The binder covered a mostly helical surface of a STAS/SEC14 domain-containing protein from Pseudomonadota, where a hydrophobic patch lay between acidic side chains.

Target sequence: MACELVWEPEGVLSKFSGRISGTEFLDTVARIQSDARYDDARYVIHDLSAVATDEISDAVLTELSILHFGACASCPNCRVVFVTTDAALSERVERILMAPKMKSYDVEIRPTVVEARDWLDTQPQLLRLSDVMGFWSR

Starting minibinder: NEESEAKARRRRRIARWILNLAELAADIRKEMKDDDDDDDDEELLKSIQKVIEKKEERLKELDQ

Modelled complex:
Amino acid sequence: MACELVWEPEGVLSKFSGRISGTEFLDTVARIQSDARYDDARYVIHDLSAVATDEISDAVLTELSILHFGACASCPNCRVVFVTTDAALSERVERILMAPKMKSYDVEIRPTVVEARDWLDTQPQLLRLSDVMGFWSR
Amino acid sequence: NEESEAKARRRRRIARWILNLAELAADIRKEMKDDDDDDDDEELLKSIQKVIEKKEERLKELDQ
Repeated sequence: MACELVWEPEGVLSKFSGRISGTEFLDTVARIQSDARYDDARYVIHDLSAVATDEISDAVLTELSILHFGACASCPNCRVVFVTTDAALSERVERILMAPKMKSYDVEIRPTVVEARDWLDTQPQLLRLSDVMGFWSR
Repeated sequence: NEESEAKARRRRRIARWILNLAELAADIRKEMKDDDDDDDDEELLKSIQKVIEKKEERLKELDQ
């Protein structure tokens, strides 16, 4: 598995390449969400444009939706963008991560990182708990 | 010290993740009692428990 995490001032870019198993993808998400920098991140961009083969199944995306729901209570400030042109992966992401029961983060799909950043730039900033809960989170 | 405060903040966020997921699981269990048979709900509960276990393990790692 080849994944490069690029932490940026306002968010994180995970760049995947080659063959990606569901376990490897979920481990990357776990590493991101466990990092202290995630607490105030405005976005996660999963760049899958260089992936030749993915095993990101319905079950993997269902687990991701649970991770999003859990994380949203302590990091409500984040949006997620999948960068891919794979129609089958896009259909699975749309169906599973935007399901009515598991609403949490806004999830979007764009064909390139540039377009992902353009979409993020048009979005209003979400509330950070550190900005308001610092007084009451004792 | 700065490192100790960051670790404490991190622990609190993981605890909130666990509580949020536990609350979701409780809501789903109530729904199963009021709803028709739904194998999707049972699989969802299994997935939630799996994530909770991962987060609990992460919490233990922070204490090491």

The binder's first helix ran from target D39, past G70, A73 and S74, to F69 and M102. Its second helix covered target I66 and L67 and formed salt bridges with E63. All structures and outcomes here came from prediction, so real binding may differ.

Each mutant was built on the current lead, initially the starting design, and compared with it. Mutated positions always refer to the binder. Because mutations came in groups, explanations of their separate roles are inferences.

## Mutant 1

R to I at position 16 and W to N at position 17 ranked higher, giving a new lead. Arginine had touched target S74, whereas I16 also reached A73, a suitable partner for a nonpolar branch. N17 gave up tryptophan's contacts with target Q33 and A71 but kept G70 and the hydrogen bond to S74, suggesting that the large ring was dispensable.

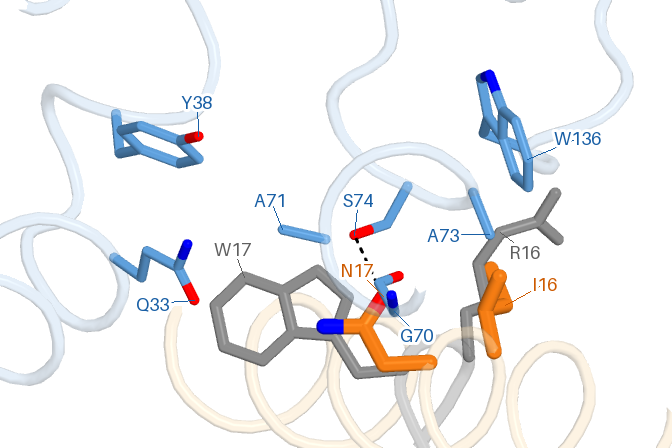
Binder R16 to I and W17 to N near target G70, A73 and S74, with old side chains gray, new ones orange and target residues blue. Here and below, any dashes link polar atoms that lie close in one sampled model; a bond that most other predictions lack is treated as absent in the text.

## Mutant 2

D to Q at position 41 with I to L at position 48 was computed to be unfavorable. Position 41 had no lasting target contact in either design, and both side chains at 48 met target I66. The contacts did not explain the decline.

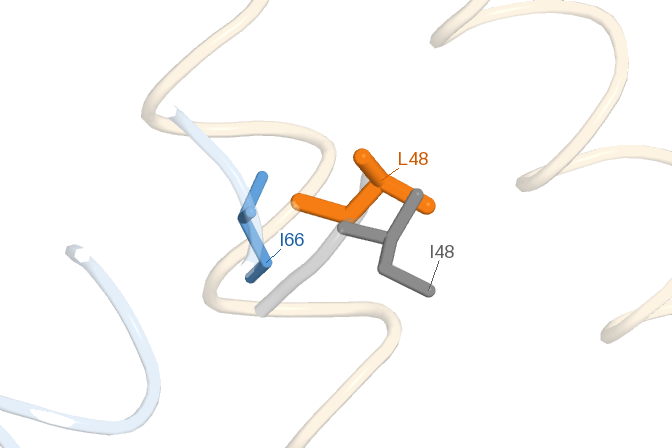
Binder I48 to L beside target I66.

## Mutant 3

R to Q at position 12 and R to H at position 58 were predicted to be harmless, but brought no gain and were not kept. Position 12 stayed free of the target and position 58 still only grazed target S34, so little changed at the interface.

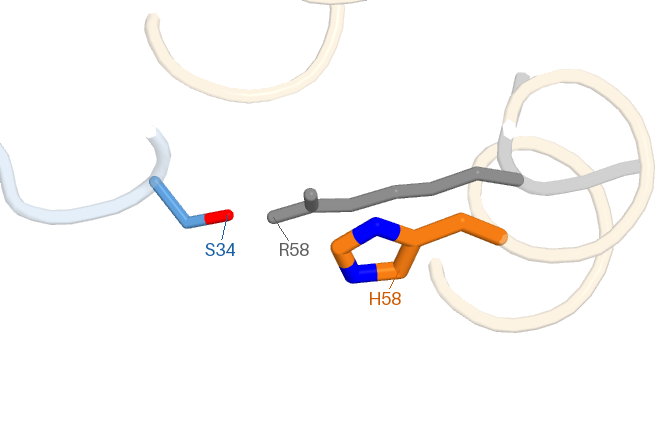
Binder R58 to H beside target S34.

## Mutant 4

R to K at position 13, N to S at position 20 and R to Q at position 58 together ranked far higher, and this mutant became the current lead. K13 kept the salt bridge to target D39 and the hydrogen bond to the Q33 backbone, while releasing S34 and C75. S20 lost asparagine's bond to the target F69 backbone, and Q58 left target S34. These losses did not explain the large gain, although shorter side chains may have let the helix settle more comfortably.

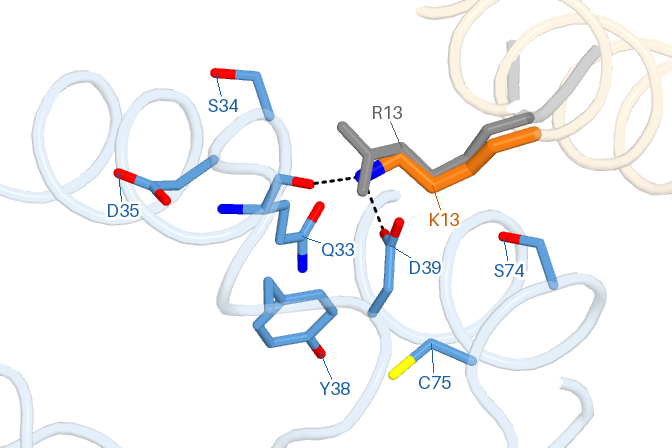
Binder R13 to K near target Q33, S34, D39 and S74.

## Mutant 5

I to T at position 16 plus L to F at position 24 underperformed badly in silico. Both positions kept their partners, though binder K13 lost contact with target S74. A polar hydroxyl may have suited target A73 poorly, or the ring may have fitted awkwardly against target F69 and M102.

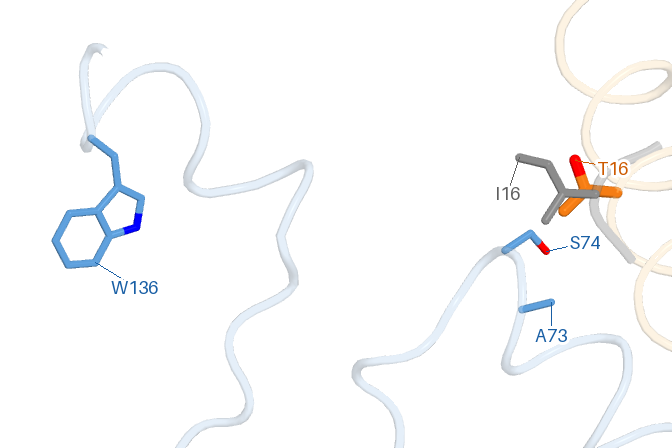
Binder I16 to T near target A73, S74 and W136.

## Mutant 6

I to E at position 16 and S to K at position 20 were expected to reduce affinity. E16 only skimmed target A73 and S74, where isoleucine had rested, while K20 made fuller contact with target F69 and A73. Charged groups are costly to remove from water, which probably counted against them on this uncharged patch.

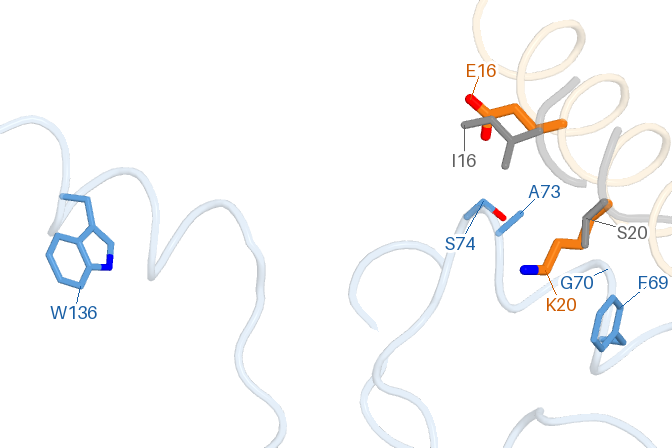
Binder I16 to E and S20 to K near target F69, A73 and S74.

## Mutant 7

With K to H at position 13 and N to V at position 17, the design ranked lower. Histidine, usually neutral, bonded to target S74 but lost lysine's links to D39 and Q33. V17 still lay against target G70, yet its side chain could not hydrogen bond to S74. Either loss could have mattered.

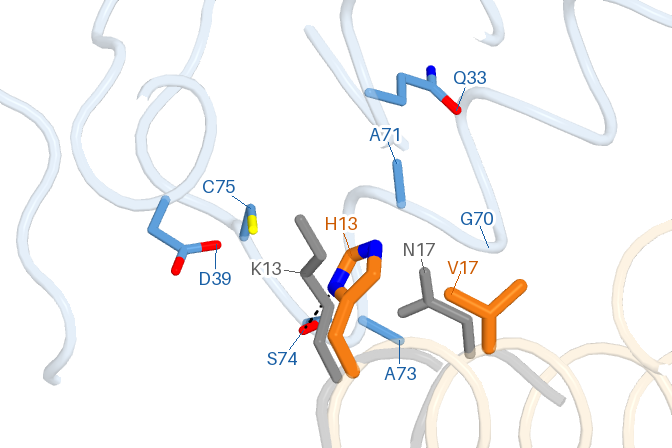
Binder K13 to H and N17 to V near target Q33, D39, G70 and S74.

## Mutant 8

R to L at position 12 with L to Y at position 24 was predicted to be harmful. In the current lead, R12 leaned against target W136, whereas L12 merely brushed target M133. Y24 retained target F69 and M102, so the cost may have come from the lost tryptophan contact or from tyrosine's bulk.

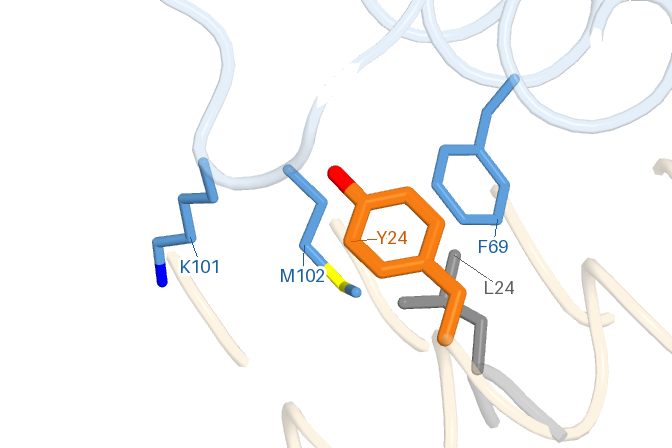
Binder L24 to Y near target F69, K101 and M102.

## Mutant 9

K to A at position 13, I to V at position 16 and L to F at position 21 were computed to be strongly unfavorable. A13 and V16 held no stable target contacts, and binder N17 lost its bond to target S74. F21 added target I66 and F69 to its G70 contact, but that apparently could not offset the losses, which included the salt bridge to target D39.

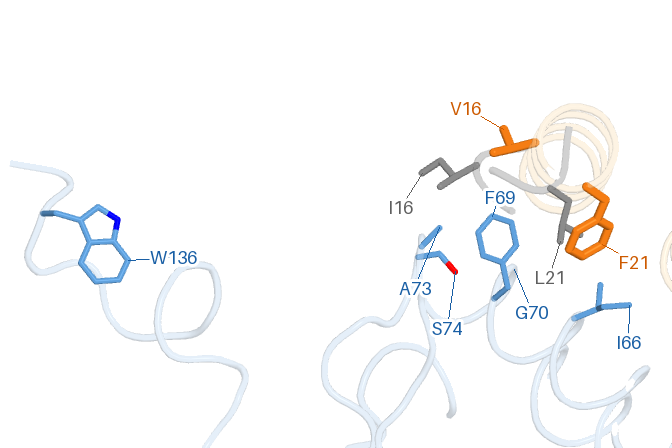
Binder L21 to F and I16 to V near target I66, F69, G70 and A73.

## Mutant 10

R to E at position 9 and I to L at position 16 underperformed in silico. The charge reversal removed a salt bridge to target D39 and may have introduced repulsion. L16 only grazed target A73 and S74, suggesting that isoleucine's shape mattered as well as its hydrophobicity.

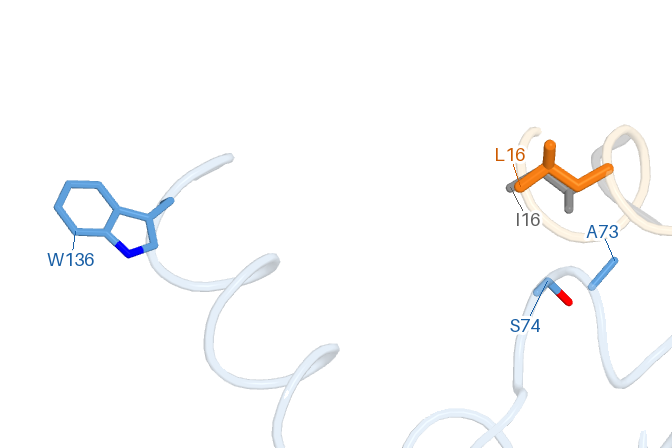
Binder I16 to L near target A73, S74 and W136.

## Mutant 11

Combining R to H at position 9 with S to D at position 20 gave a design that ranked far lower. H9 replaced the salt bridge to target D39 with a hydrogen bond, while D20 put a charge beside nonpolar target F69 and A73. Binder I16 and N17 also lost their respective contact and hydrogen bond with target S74, hinting that the helix had shifted.

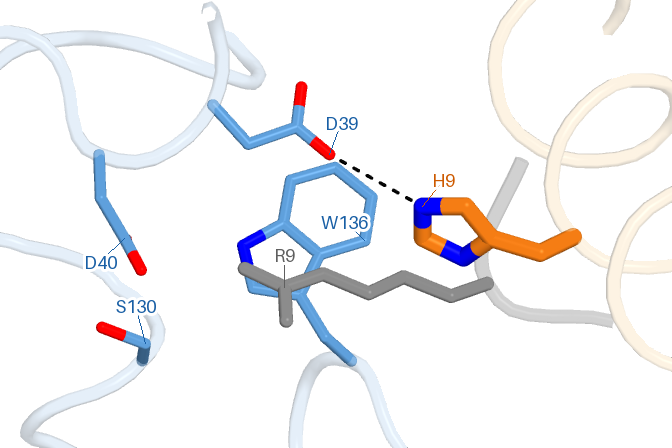
Binder R9 to H near target D39, D40 and W136.

## Mutant 12

K to R at position 13, I to V at position 16 and L to I at position 24 were expected to reduce affinity. R13 added hydrogen bonds to the target backbone at S34 and D35 and exchanged S74 for C75, while V16 and I24 kept their partners. The contacts offered no clear cause, and extra hydrogen bonds did not guarantee improvement.

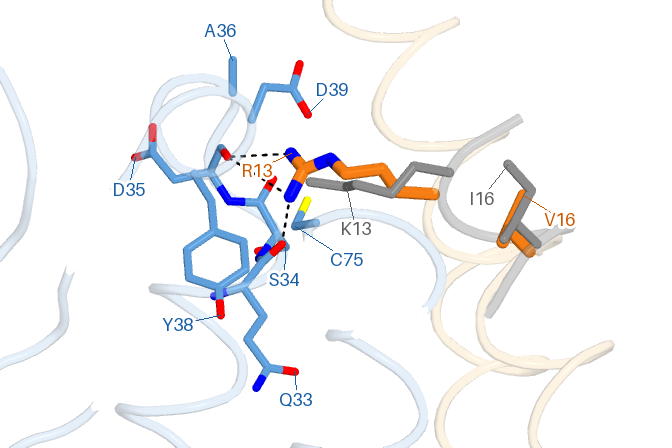
Binder K13 to R and I16 to V, with target Q33, S34, D35 and D39.

## Mutant 13

S to R at position 20, L to Y at position 24 and K to R at position 50 were predicted to be harmful. R20 engaged target F69 and A73 more fully than serine had. However, Y24 lost target M102, R50 lost the salt bridge to target E63, and binder I16 left target S74. The larger side chains may have disturbed the fit.

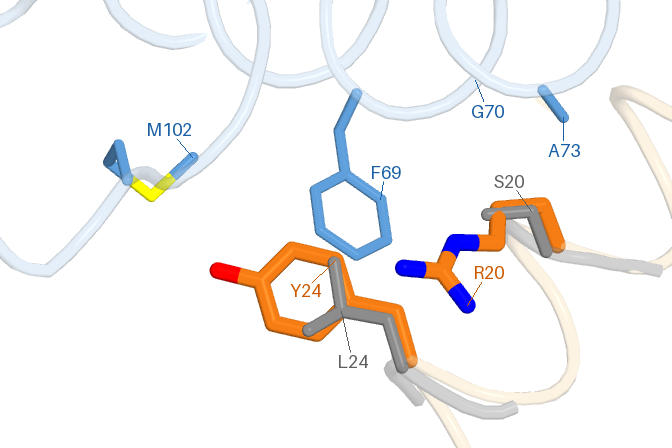
Binder S20 to R and L24 to Y near target F69, A73 and M102.

## Mutant 14

The mutant carrying I to T at position 16, S to V at position 20 and L to Q at position 21 ranked lower. V20 settled against target F69, and Q21 gained a bond to the target I66 backbone. T16 kept only a glancing contact with target A73, and binder N17 lost its bond to target S74, losses that plausibly outweighed the gains.

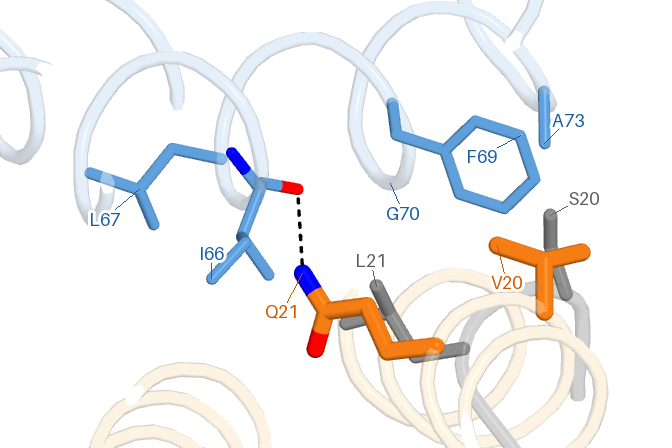
Binder L21 to Q and S20 to V near target I66, F69 and G70.

## Mutant 15

R to M at position 12, N to S at position 17 and K to R at position 50 were computed to be unfavorable. M12 let go of target W136, and the shorter S17 bonded to the target G70 backbone instead of S74. R50 preserved the salt bridge to target E63 this time, making the other mutations likelier causes.

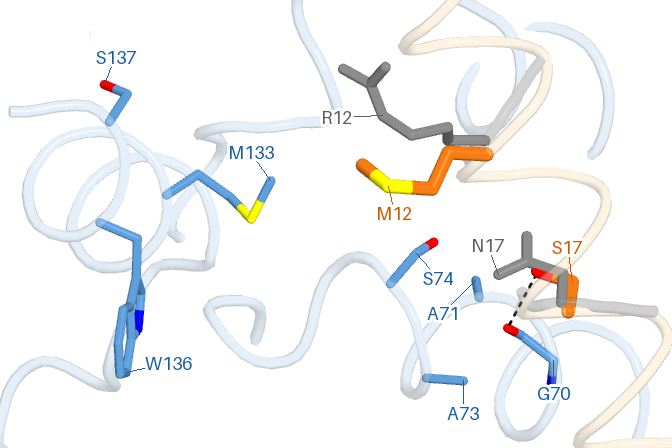
Binder N17 to S and R12 to M near target G70, S74 and W136.

## Mutant 16

R to K at position 12 with I to T at position 48 outperformed the current lead in silico, and both were kept. K12 retained target W136 and added contact with F135, including a hydrogen bond to its backbone. Binder I16 also reached target F135, although K13 left target S74. T48 still met target I66, so the new hold on F135 seemed the likelier source of the gain.

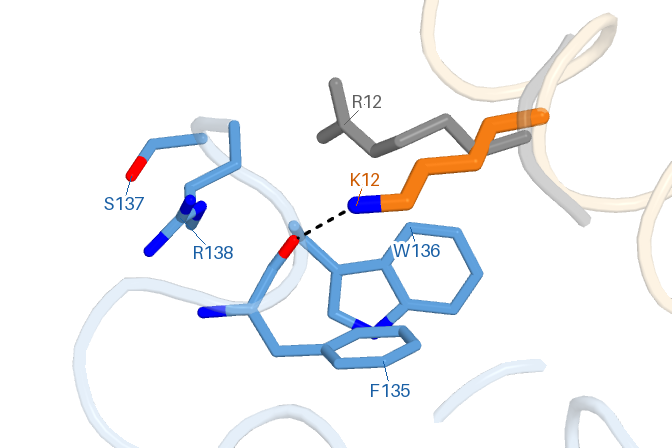
Binder R12 to K near target F135 and W136.

## What the predictions favored

Mutant 16 was the best design and ranked far higher than the start, combining the mutations of mutants 1, 4 and 16.

Final sequence: NEESEAKARRRKKIAINILSLAELAADIRKEMKDDDDDDDDEELLKSTQKVIEKKEEQLKELDQ

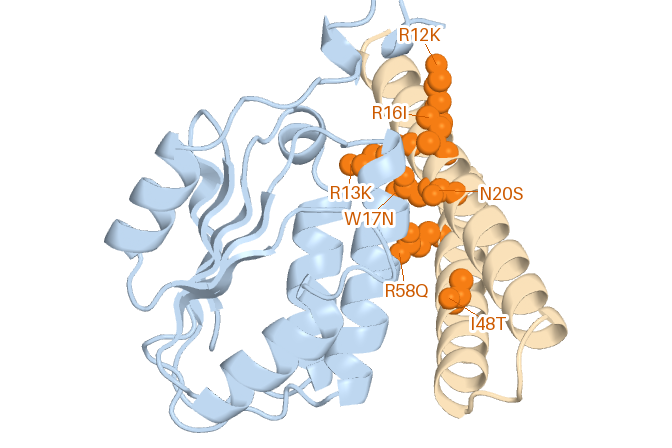
The final complex, with the target pale blue, the binder pale orange and side chains that differ from the start as orange spheres.

On the binder's first helix, the predictions favored positive charges at R9 and K13 for target D39, and K12 against target F135 and W136. The middle preferred compact residues: nonpolar I16 over target A73 and S74, N17 hydrogen bonding to target S74, and a small, uncharged S20. Aliphatic L21, L24, L44 and V51, joined by T48, covered the hydrophobic patch around target I66 and F69, while binder K50 and K54 paired with target E63.

Although no mutation was tested alone, the predictions argued against removing the positive charge at binder position 9 or 13, replacing I16 or N17, placing a charge at 20, or adding aromatic rings at 21 or 24.